# Editing a nanobody against a hemerythrin-like protein

The target was a hemerythrin-like domain-containing protein from Rubricoccus marinus.

Target sequence: MRGGMGEDMDTIHALLADHQAIERRVVDRSDGVETWTESDDPEVAARIREHVRQMDARLEDGRPIRRWDPLFAEIFEHADAITMEIEDTERGVRVVETSNDPYVVRLIQQHAHRAVSEFVDRGMDRAHEPTPLPEGY

Starting nanobody, numbered sequentially rather than by an antibody scheme: DVQLQESGGGLVQAGGSLRLSCAASGSISSFDVTGWWRQAPGKEREFVARISRTGVIYLADSVKGRFTISIDSAENTLALQMNRLKPEDTAVYYCFAEDDDLYWGQGTQVTVSS

Predicted starting complex, target first:
Amino acid sequence: MRGGMGEDMDTIHALLADHQAIERRVVDRSDGVETWTESDDPEVAARIREHVRQMDARLEDGRPIRRWDPLFAEIFEHADAITMEIEDTERGVRVVETSNDPYVVRLIQQHAHRAVSEFVDRGMDRAHEPTPLPEGY
Amino acid sequence: DVQLQESGGGLVQAGGSLRLSCAASGSISSFDVTGWWRQAPGKEREFVARISRTGVIYLADSVKGRFTISIDSAENTLALQMNRLKPEDTAVYYCFAEDDDLYWGQGTQVTVSS
């Protein structure tokens, strides 16, 4: 059994602290997004894999994070409409997130571009900034 | 609901020290994360330090080796010990606490004169 809320937050914060060691590629799909989040540092790569699985579990269980962030609040309201497929790579993880609901597809893509990619680019300085909902949402 | 109040700010000469405290209306150790941000005049807020419920600490690169963050369970306060202060540390310092929600204090001024 993996740990509770404190353990998930520790993993998130370790990744934010080590953000400069993270490489990321995002490809939009018509039904969602495909992403690669990877690192040449094996400890960071392992933490990326752990983090993605912690977030998948939270999404499945309806246990939100960042409830104060408009995008994250909305994503968790639609958690049952999101499918996440996770595959380990040698340097991290490949994730495909999809939905049959085009409004949820927009949430998925906004999250990938305006939240996660910004966390990787800016680290802790981004951590307490809210993420806007998609334009026209 | 949650109220946070900073104290301990003031004027200090470069090289000096200050200790900031943040008191919470509820138990400080009940939050997932507590910490400090700062904002200098005309600049964006910047992360300073944080400590998780499990005791994991992160410090901004600009303050590593000079600042220490801790929780005093007996006093129910979050503390920031600031040593070897530099003029560029001049800012309003805000404590924060995060669980599912995010709470901020009102801020305390720290001024470091050269």

All structures and outcomes described here were computed, and none was measured.

## Design 1: S52N and Y58H

Both edits fell in the nanobody's CDR2. S52 hydrogen-bonded to target D10, while Y58 lay against target H13, A14, A17 and M124 and hydrogen-bonded to the A14 backbone.

The pair was predicted to be strongly deleterious, so the starting sequence remained the working design. No reliable binding pose emerged. Histidine may have been too small to cover the tyrosine's patch, but the edits could not be judged separately.

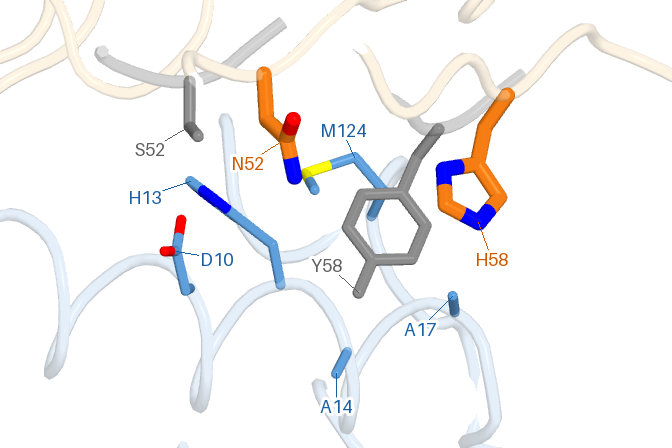
Y58H and S52N near target D10, H13, A14, A17 and M124, with old side chains gray, new ones orange and target residues blue. Each close-up shows one of several predicted models, with close polar atoms joined by dashes; a bond that most other predictions lack is treated as absent in the text.

## Design 2: T54H and D100Q

Nanobody T54, in CDR2, hydrogen-bonded to target D10. D100, in CDR3, held target R67 through packing, a salt bridge and a hydrogen bond between their backbones.

Together the edits were predicted to be neutral, and neither was kept. H54 preserved the bond to D10, and Q100 exchanged the salt bridge for a hydrogen bond while retaining the other contacts with R67. This suggested that position 100 could do without a negative charge.

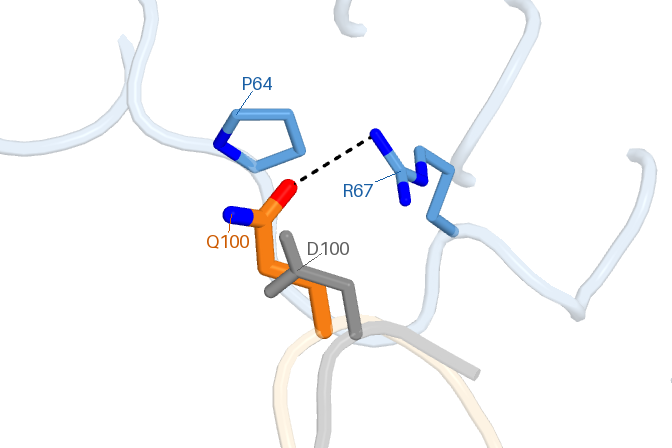
D100Q beside target P64 and R67.

## Design 3: R50Q

The CDR2 arginine at position 50 hydrogen-bonded to target H13 and rested against both H13 and M124.

With glutamine, the nanobody was expected to be a stronger binder, and it became the working design. Q50 kept the hydrogen bond and the M124 contact, though not the packing with H13, and nanobody D101 gained packing against target R67. A shorter, uncharged side chain may have suited the space between a histidine and a methionine, where no acidic partner balanced the arginine.

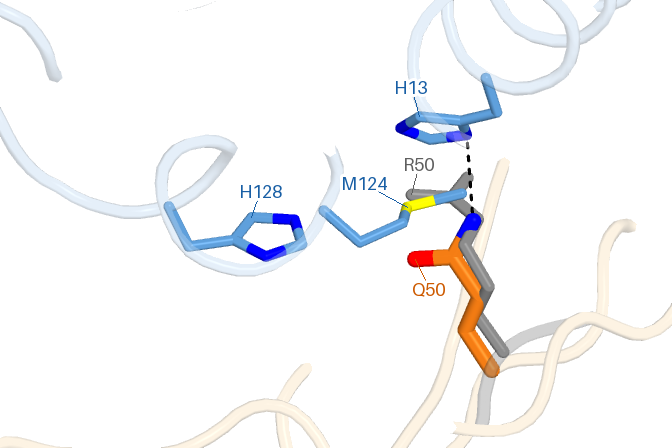
R50Q with target H13, M124 and H128.

## Design 4: L102I

L102, in the nanobody's CDR3, nestled against the rings of target W68 and H128.

The switch to isoleucine was predicted to be strongly deleterious and was dropped. I102 still touched both rings. Elsewhere, nanobody Y58 gained packing with target A14, while nanobody D32 and D101 lost theirs with target M9 and R67, respectively. These shifts did not readily explain so large an effect, though branching nearer the backbone may have strained the loop.

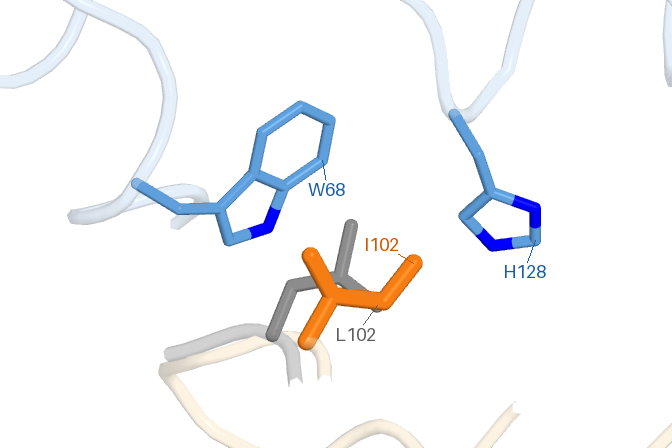
L102I next to target W68 and H128.

## Design 5: D32L and D100N

In the working design, D32 of CDR1 touched target M5 and M9 and hydrogen-bonded to the G6 backbone. Nanobody D100 still had its packing, salt bridge and backbone bond with target R67.

This combination was predicted to be beneficial, and both edits joined R50Q in the working design. L32 lay against target M5, G6 and M9. N100 gave up the salt bridge but touched target M5, I65 and R67, hydrogen-bonded to the backbone of P64, R66 and R67, and paired its own backbone with those of R67 and W68. Nanobody F47 gained a backbone hydrogen bond with target D125, nanobody E98 gained a bond to target W68, and nanobody D101 lost its packing with R67.

Leucine plausibly matched the greasy methionines better than aspartate did. Asparagine, unlike charged aspartate, can also donate side-chain hydrogen bonds to backbone carbonyls. Either edit, or both, could have driven the gain.

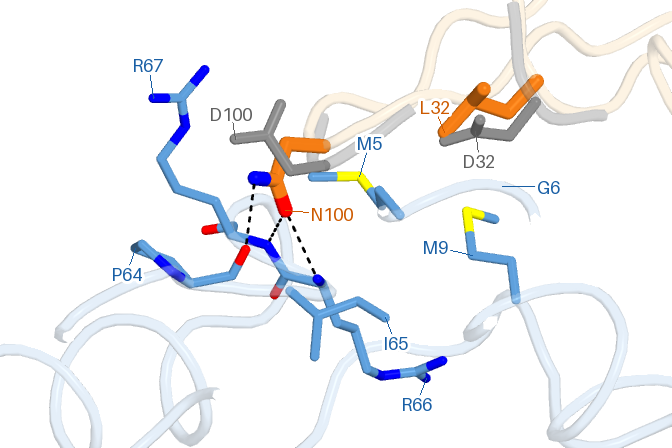
D100N and D32L among target M5, G6, M9, P64, I65, R66 and R67.

## Design 6: E98Q and L102H

Within CDR3, E98 touched target M9 and hydrogen-bonded to target W68 and H128, the same rings that nanobody L102 leaned on.

The result was expected to be a much weaker binder and was set aside. It could not be placed on the target with confidence. Removing the carboxylate may have disturbed the hydrogen bonds, or polar histidine may have been a poor substitute for leucine.

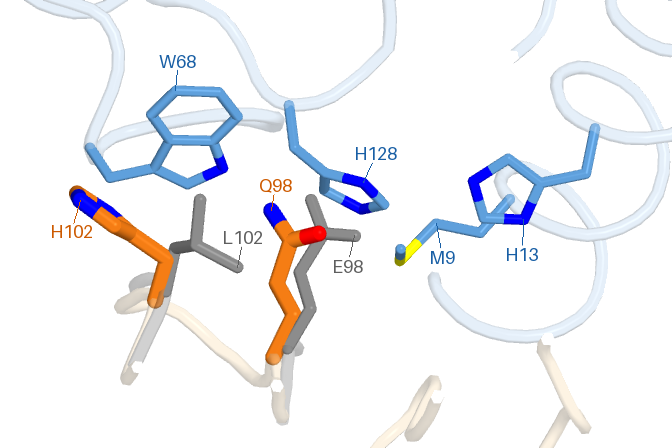
E98Q and L102H overlaid on the working design's pose, with target M9, H13, W68 and H128.

## Design 7: Q50H and F96N

Nanobody Q50 hydrogen-bonded to target H13 and touched M124, while F96, at the base of CDR3, sat against target H128.

These edits were predicted to be highly deleterious, leaving the working design unchanged. H50 touched H13 and M124 without the hydrogen bond, and N96 traded packing for a hydrogen bond to H128. Nanobody W37 and Y58 lost their hydrogen bonds to the target, L32 lost contact with target G6, and nanobody E44 approached the similarly charged target E129. The scattered changes suggested a shifted interface, without showing which edit was responsible.

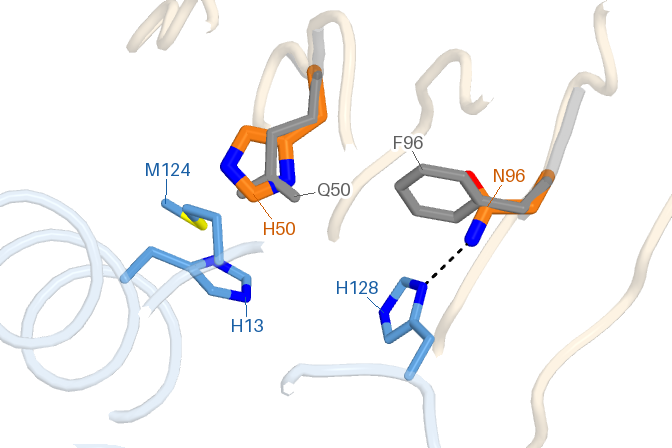
Q50H and F96N alongside target H13, M124 and H128.

## Design 8: L32P and L102P

Prolines replaced nanobody L32, which covered target M5, G6 and M9, and nanobody L102, which met target W68 and H128.

A far weaker binder was expected, and the edits were discarded. The model gave no dependable pose. Proline restricts the backbone and removes its amide hydrogen, so either loop may have been distorted as well as losing a leucine.

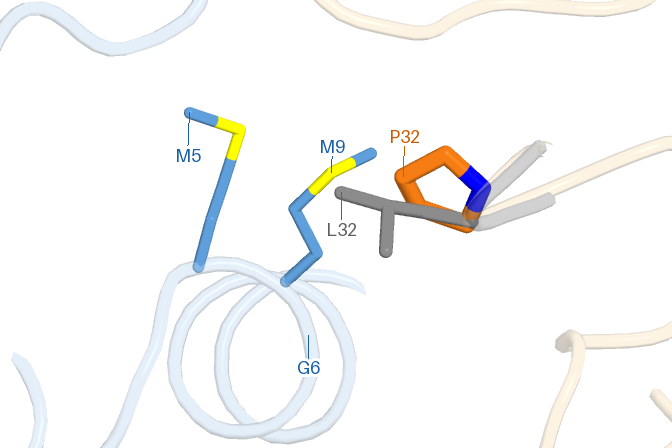
L32P overlaid on the working design's pose, near target M5, G6 and M9.

## Design 9: D101V

D101 in CDR3 formed a salt bridge with target R67.

Valine here was predicted to be strongly deleterious and was not adopted. Its contacts were unknown because the pose was uncertain. With position 100 already neutral, the edit probably left R67 without a charged partner on the nanobody, although branched valine could also have altered the loop.

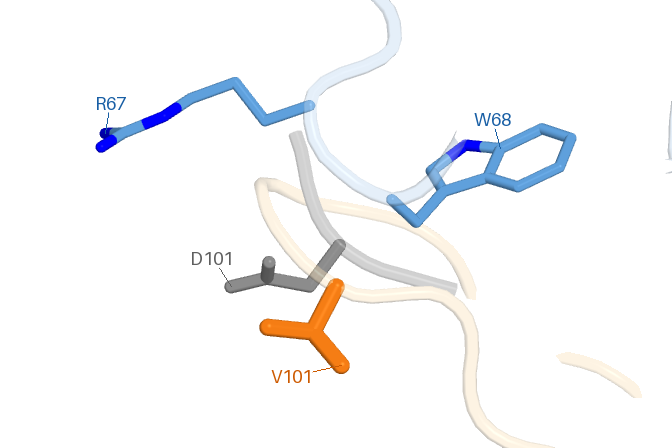
D101V with target R67 and W68.

## Design 10: L102N

This edit put a polar side chain of similar size in place of the nanobody leucine that contacted target W68 and H128.

The design was expected to be a much weaker binder and went no further. No trustworthy complex was obtained. Read alongside L102I, the result suggested that the site depended on both leucine's nonpolar surface and its shape.

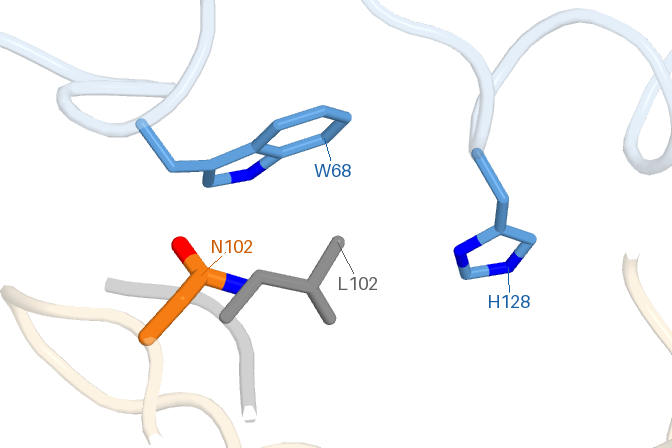
L102N beside target W68 and H128.

## Design 11: Q50T and Y58N

In CDR2, Q50 and Y58 both contacted target H13 and M124. The tyrosine also reached target A17 and hydrogen-bonded to the A14 backbone.

Shortening both side chains was predicted to be highly deleterious, and the working design stood. The binding mode was left unresolved. One or both replacements may have been too short to reach the target's helices.

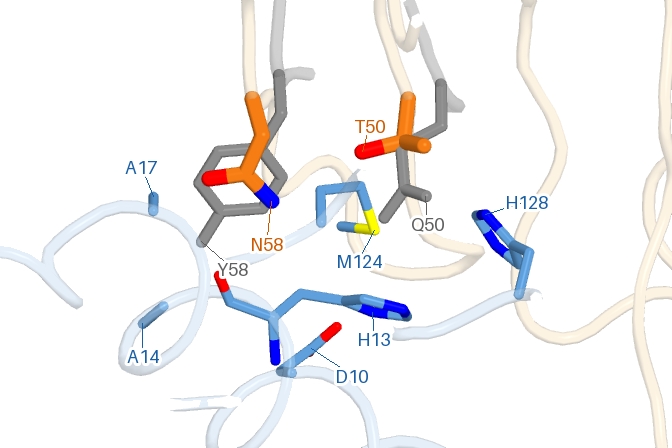
Y58N and Q50T with target D10, H13, A14, A17, M124 and H128.

## Design 12: S52A and F96P

By now, S52 of CDR2 only grazed target D10, whereas F96 of CDR3 lay against target H128.

The edited nanobody was expected to be a far weaker binder and was not retained. It had no well-defined pose. Proline seemed the likelier cause, since it removed an aromatic ring and could disrupt the strand entering CDR3, but neither edit was tested alone.

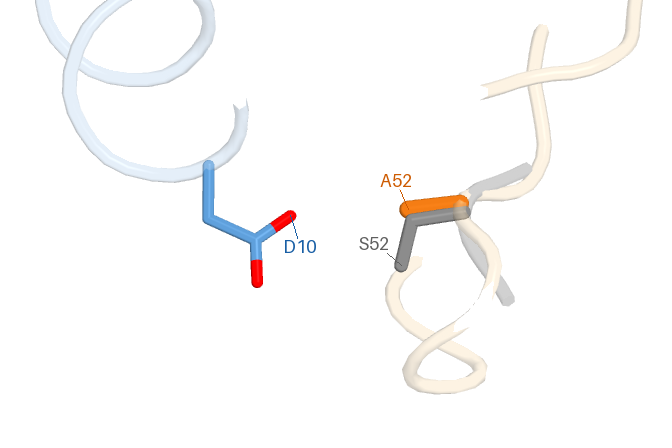
S52A overlaid on the working design's pose, next to target D10.

## Design 13: Y58D

Nanobody Y58 spanned target H13, A17 and M124 and made a hydrogen bond to the backbone of A14.

Aspartate was predicted to be severely deleterious, so tyrosine stayed. New contacts could not be assigned reliably. A small, charged group was probably ill suited to this largely nonpolar patch, which also lay near the acidic target D10.

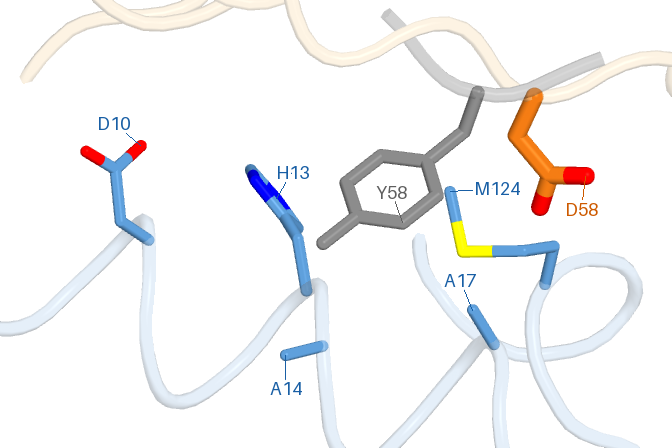
Y58D near target D10, H13, A14, A17 and M124.

## Design 14: L32M

In CDR1, L32 rested on the helical surface formed by target M5, G6 and M9.

Methionine was predicted to be neutral, and the working design kept leucine. M32 touched both target methionines but not G6. A flexible, nonpolar side chain of similar size apparently served about as well.

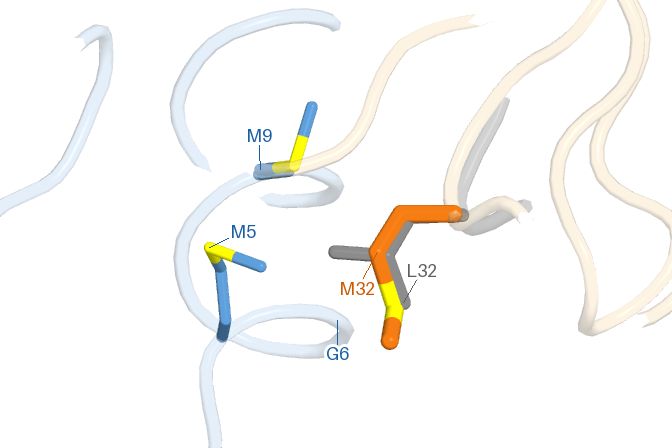
L32M against target M5, G6 and M9.

## Design 15: N100R

N100 in CDR3 touched target M5, I65 and R67 and hydrogen-bonded along the backbone of the target's P64 to W68 loop.

With arginine, the design was expected to be a much weaker binder and was rejected. R100 retained the M5 contact but lost the loop bonds and placed its positive charge near target R67. Nanobody Y58 lost its bond to target A14, while framework F47 gained packing with target D125, and framework E44 formed a salt bridge with target R122 but neared E129. Charge repulsion and the lost hydrogen bonds likely outweighed the gains.

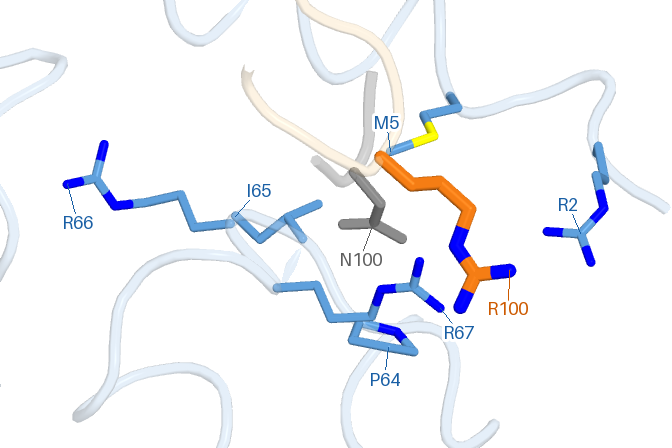
N100R among target R2, M5, P64, I65, R66 and R67.

## Design 16: Y58W and L102W

Tryptophan replaced nanobody Y58, which contacted target H13, A14, A17 and M124, and nanobody L102, which adjoined target W68 and H128.

The pair was predicted to be strongly deleterious and was abandoned. No convincing arrangement of the complex was found. The larger rings may have crowded either site.

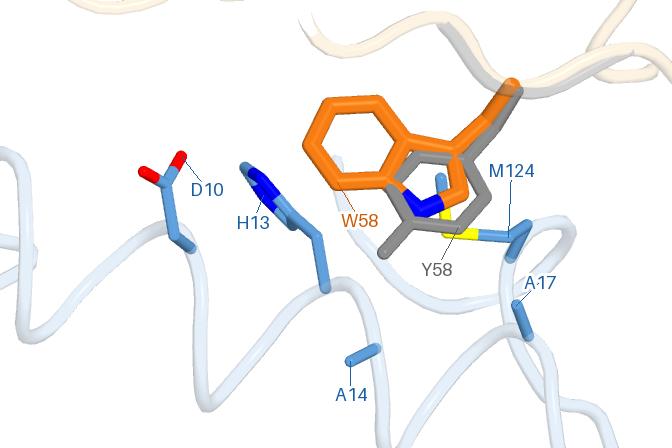
Y58W overlaid on the working design's pose, with target D10, H13, A14, A17 and M124.

## Design 17: L32W

This edit enlarged the CDR1 leucine that lay across target M5, G6 and M9.

A weaker binder was expected, so the edit was not kept. W32 still met M5 and M9 but not G6. Nanobody E98 lost contact with target M9, and nanobody N100 with target M5 and I65, suggesting that the bulky ring disturbed the fit of CDR3.

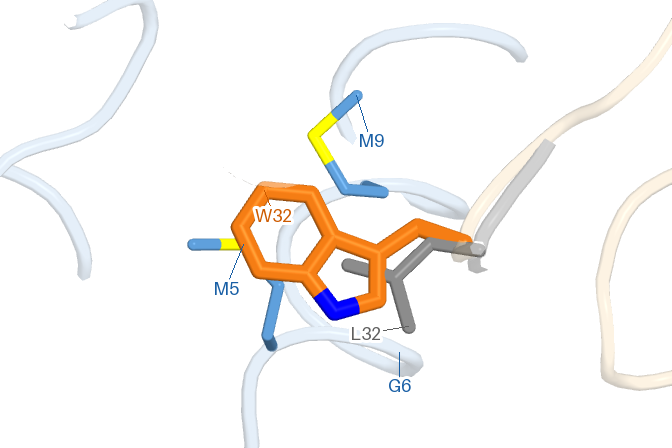
L32W beside target M5, G6 and M9.

## The final design: D32L, R50Q and D100N

Design 5 was the best overall and was expected to be a much stronger binder than the starting nanobody. Its interface was modelled with confidence.

Final sequence: DVQLQESGGGLVQAGGSLRLSCAASGSISSFLVTGWWRQAPGKEREFVAQISRTGVIYLADSVKGRFTISIDSAENTLALQMNRLKPEDTAVYYCFAEDNDLYWGQGTQVTVSS

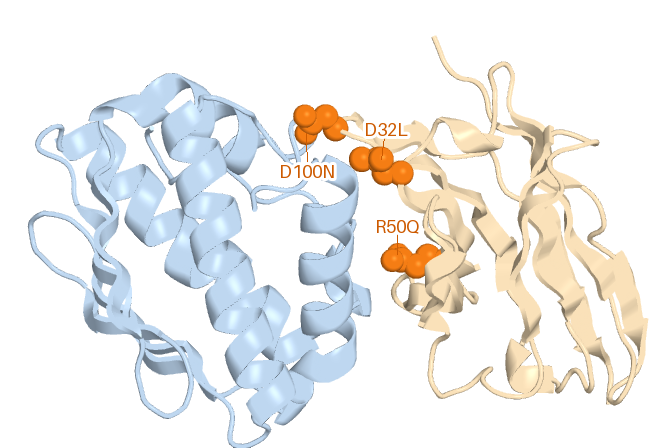
The final complex, with the target pale blue, the nanobody pale orange and the side chains from D32L, R50Q and D100N as orange spheres.

## What this target wants from a binder

The predictions favored a CDR3 that engaged both the backbone and the side chains of the target's P64 to W68 loop. Binder N100 offered a small amide for backbone hydrogen bonds, and D101 supplied a negative charge for target R67. Binder E98 and L102 met target W68 and H128, while the binder's aromatic W37, F96 and W104 gathered around H128. E98 and F96 were edited only in pairs and the tryptophans never, so their individual importance remained uncertain.

On the target's helices, the predictions favored a medium-sized nonpolar residue, leucine or methionine, at binder position 32. They also favored glutamine over arginine at 50, and tyrosine at 58, where it combined ring packing with a backbone hydrogen bond.

The choices to avoid were arginine at binder position 100, valine in place of the acid at 101, aspartate at 58 and bulky tryptophan at 32. Every design that introduced proline or replaced L102, even with isoleucine, was predicted to bind far more weakly.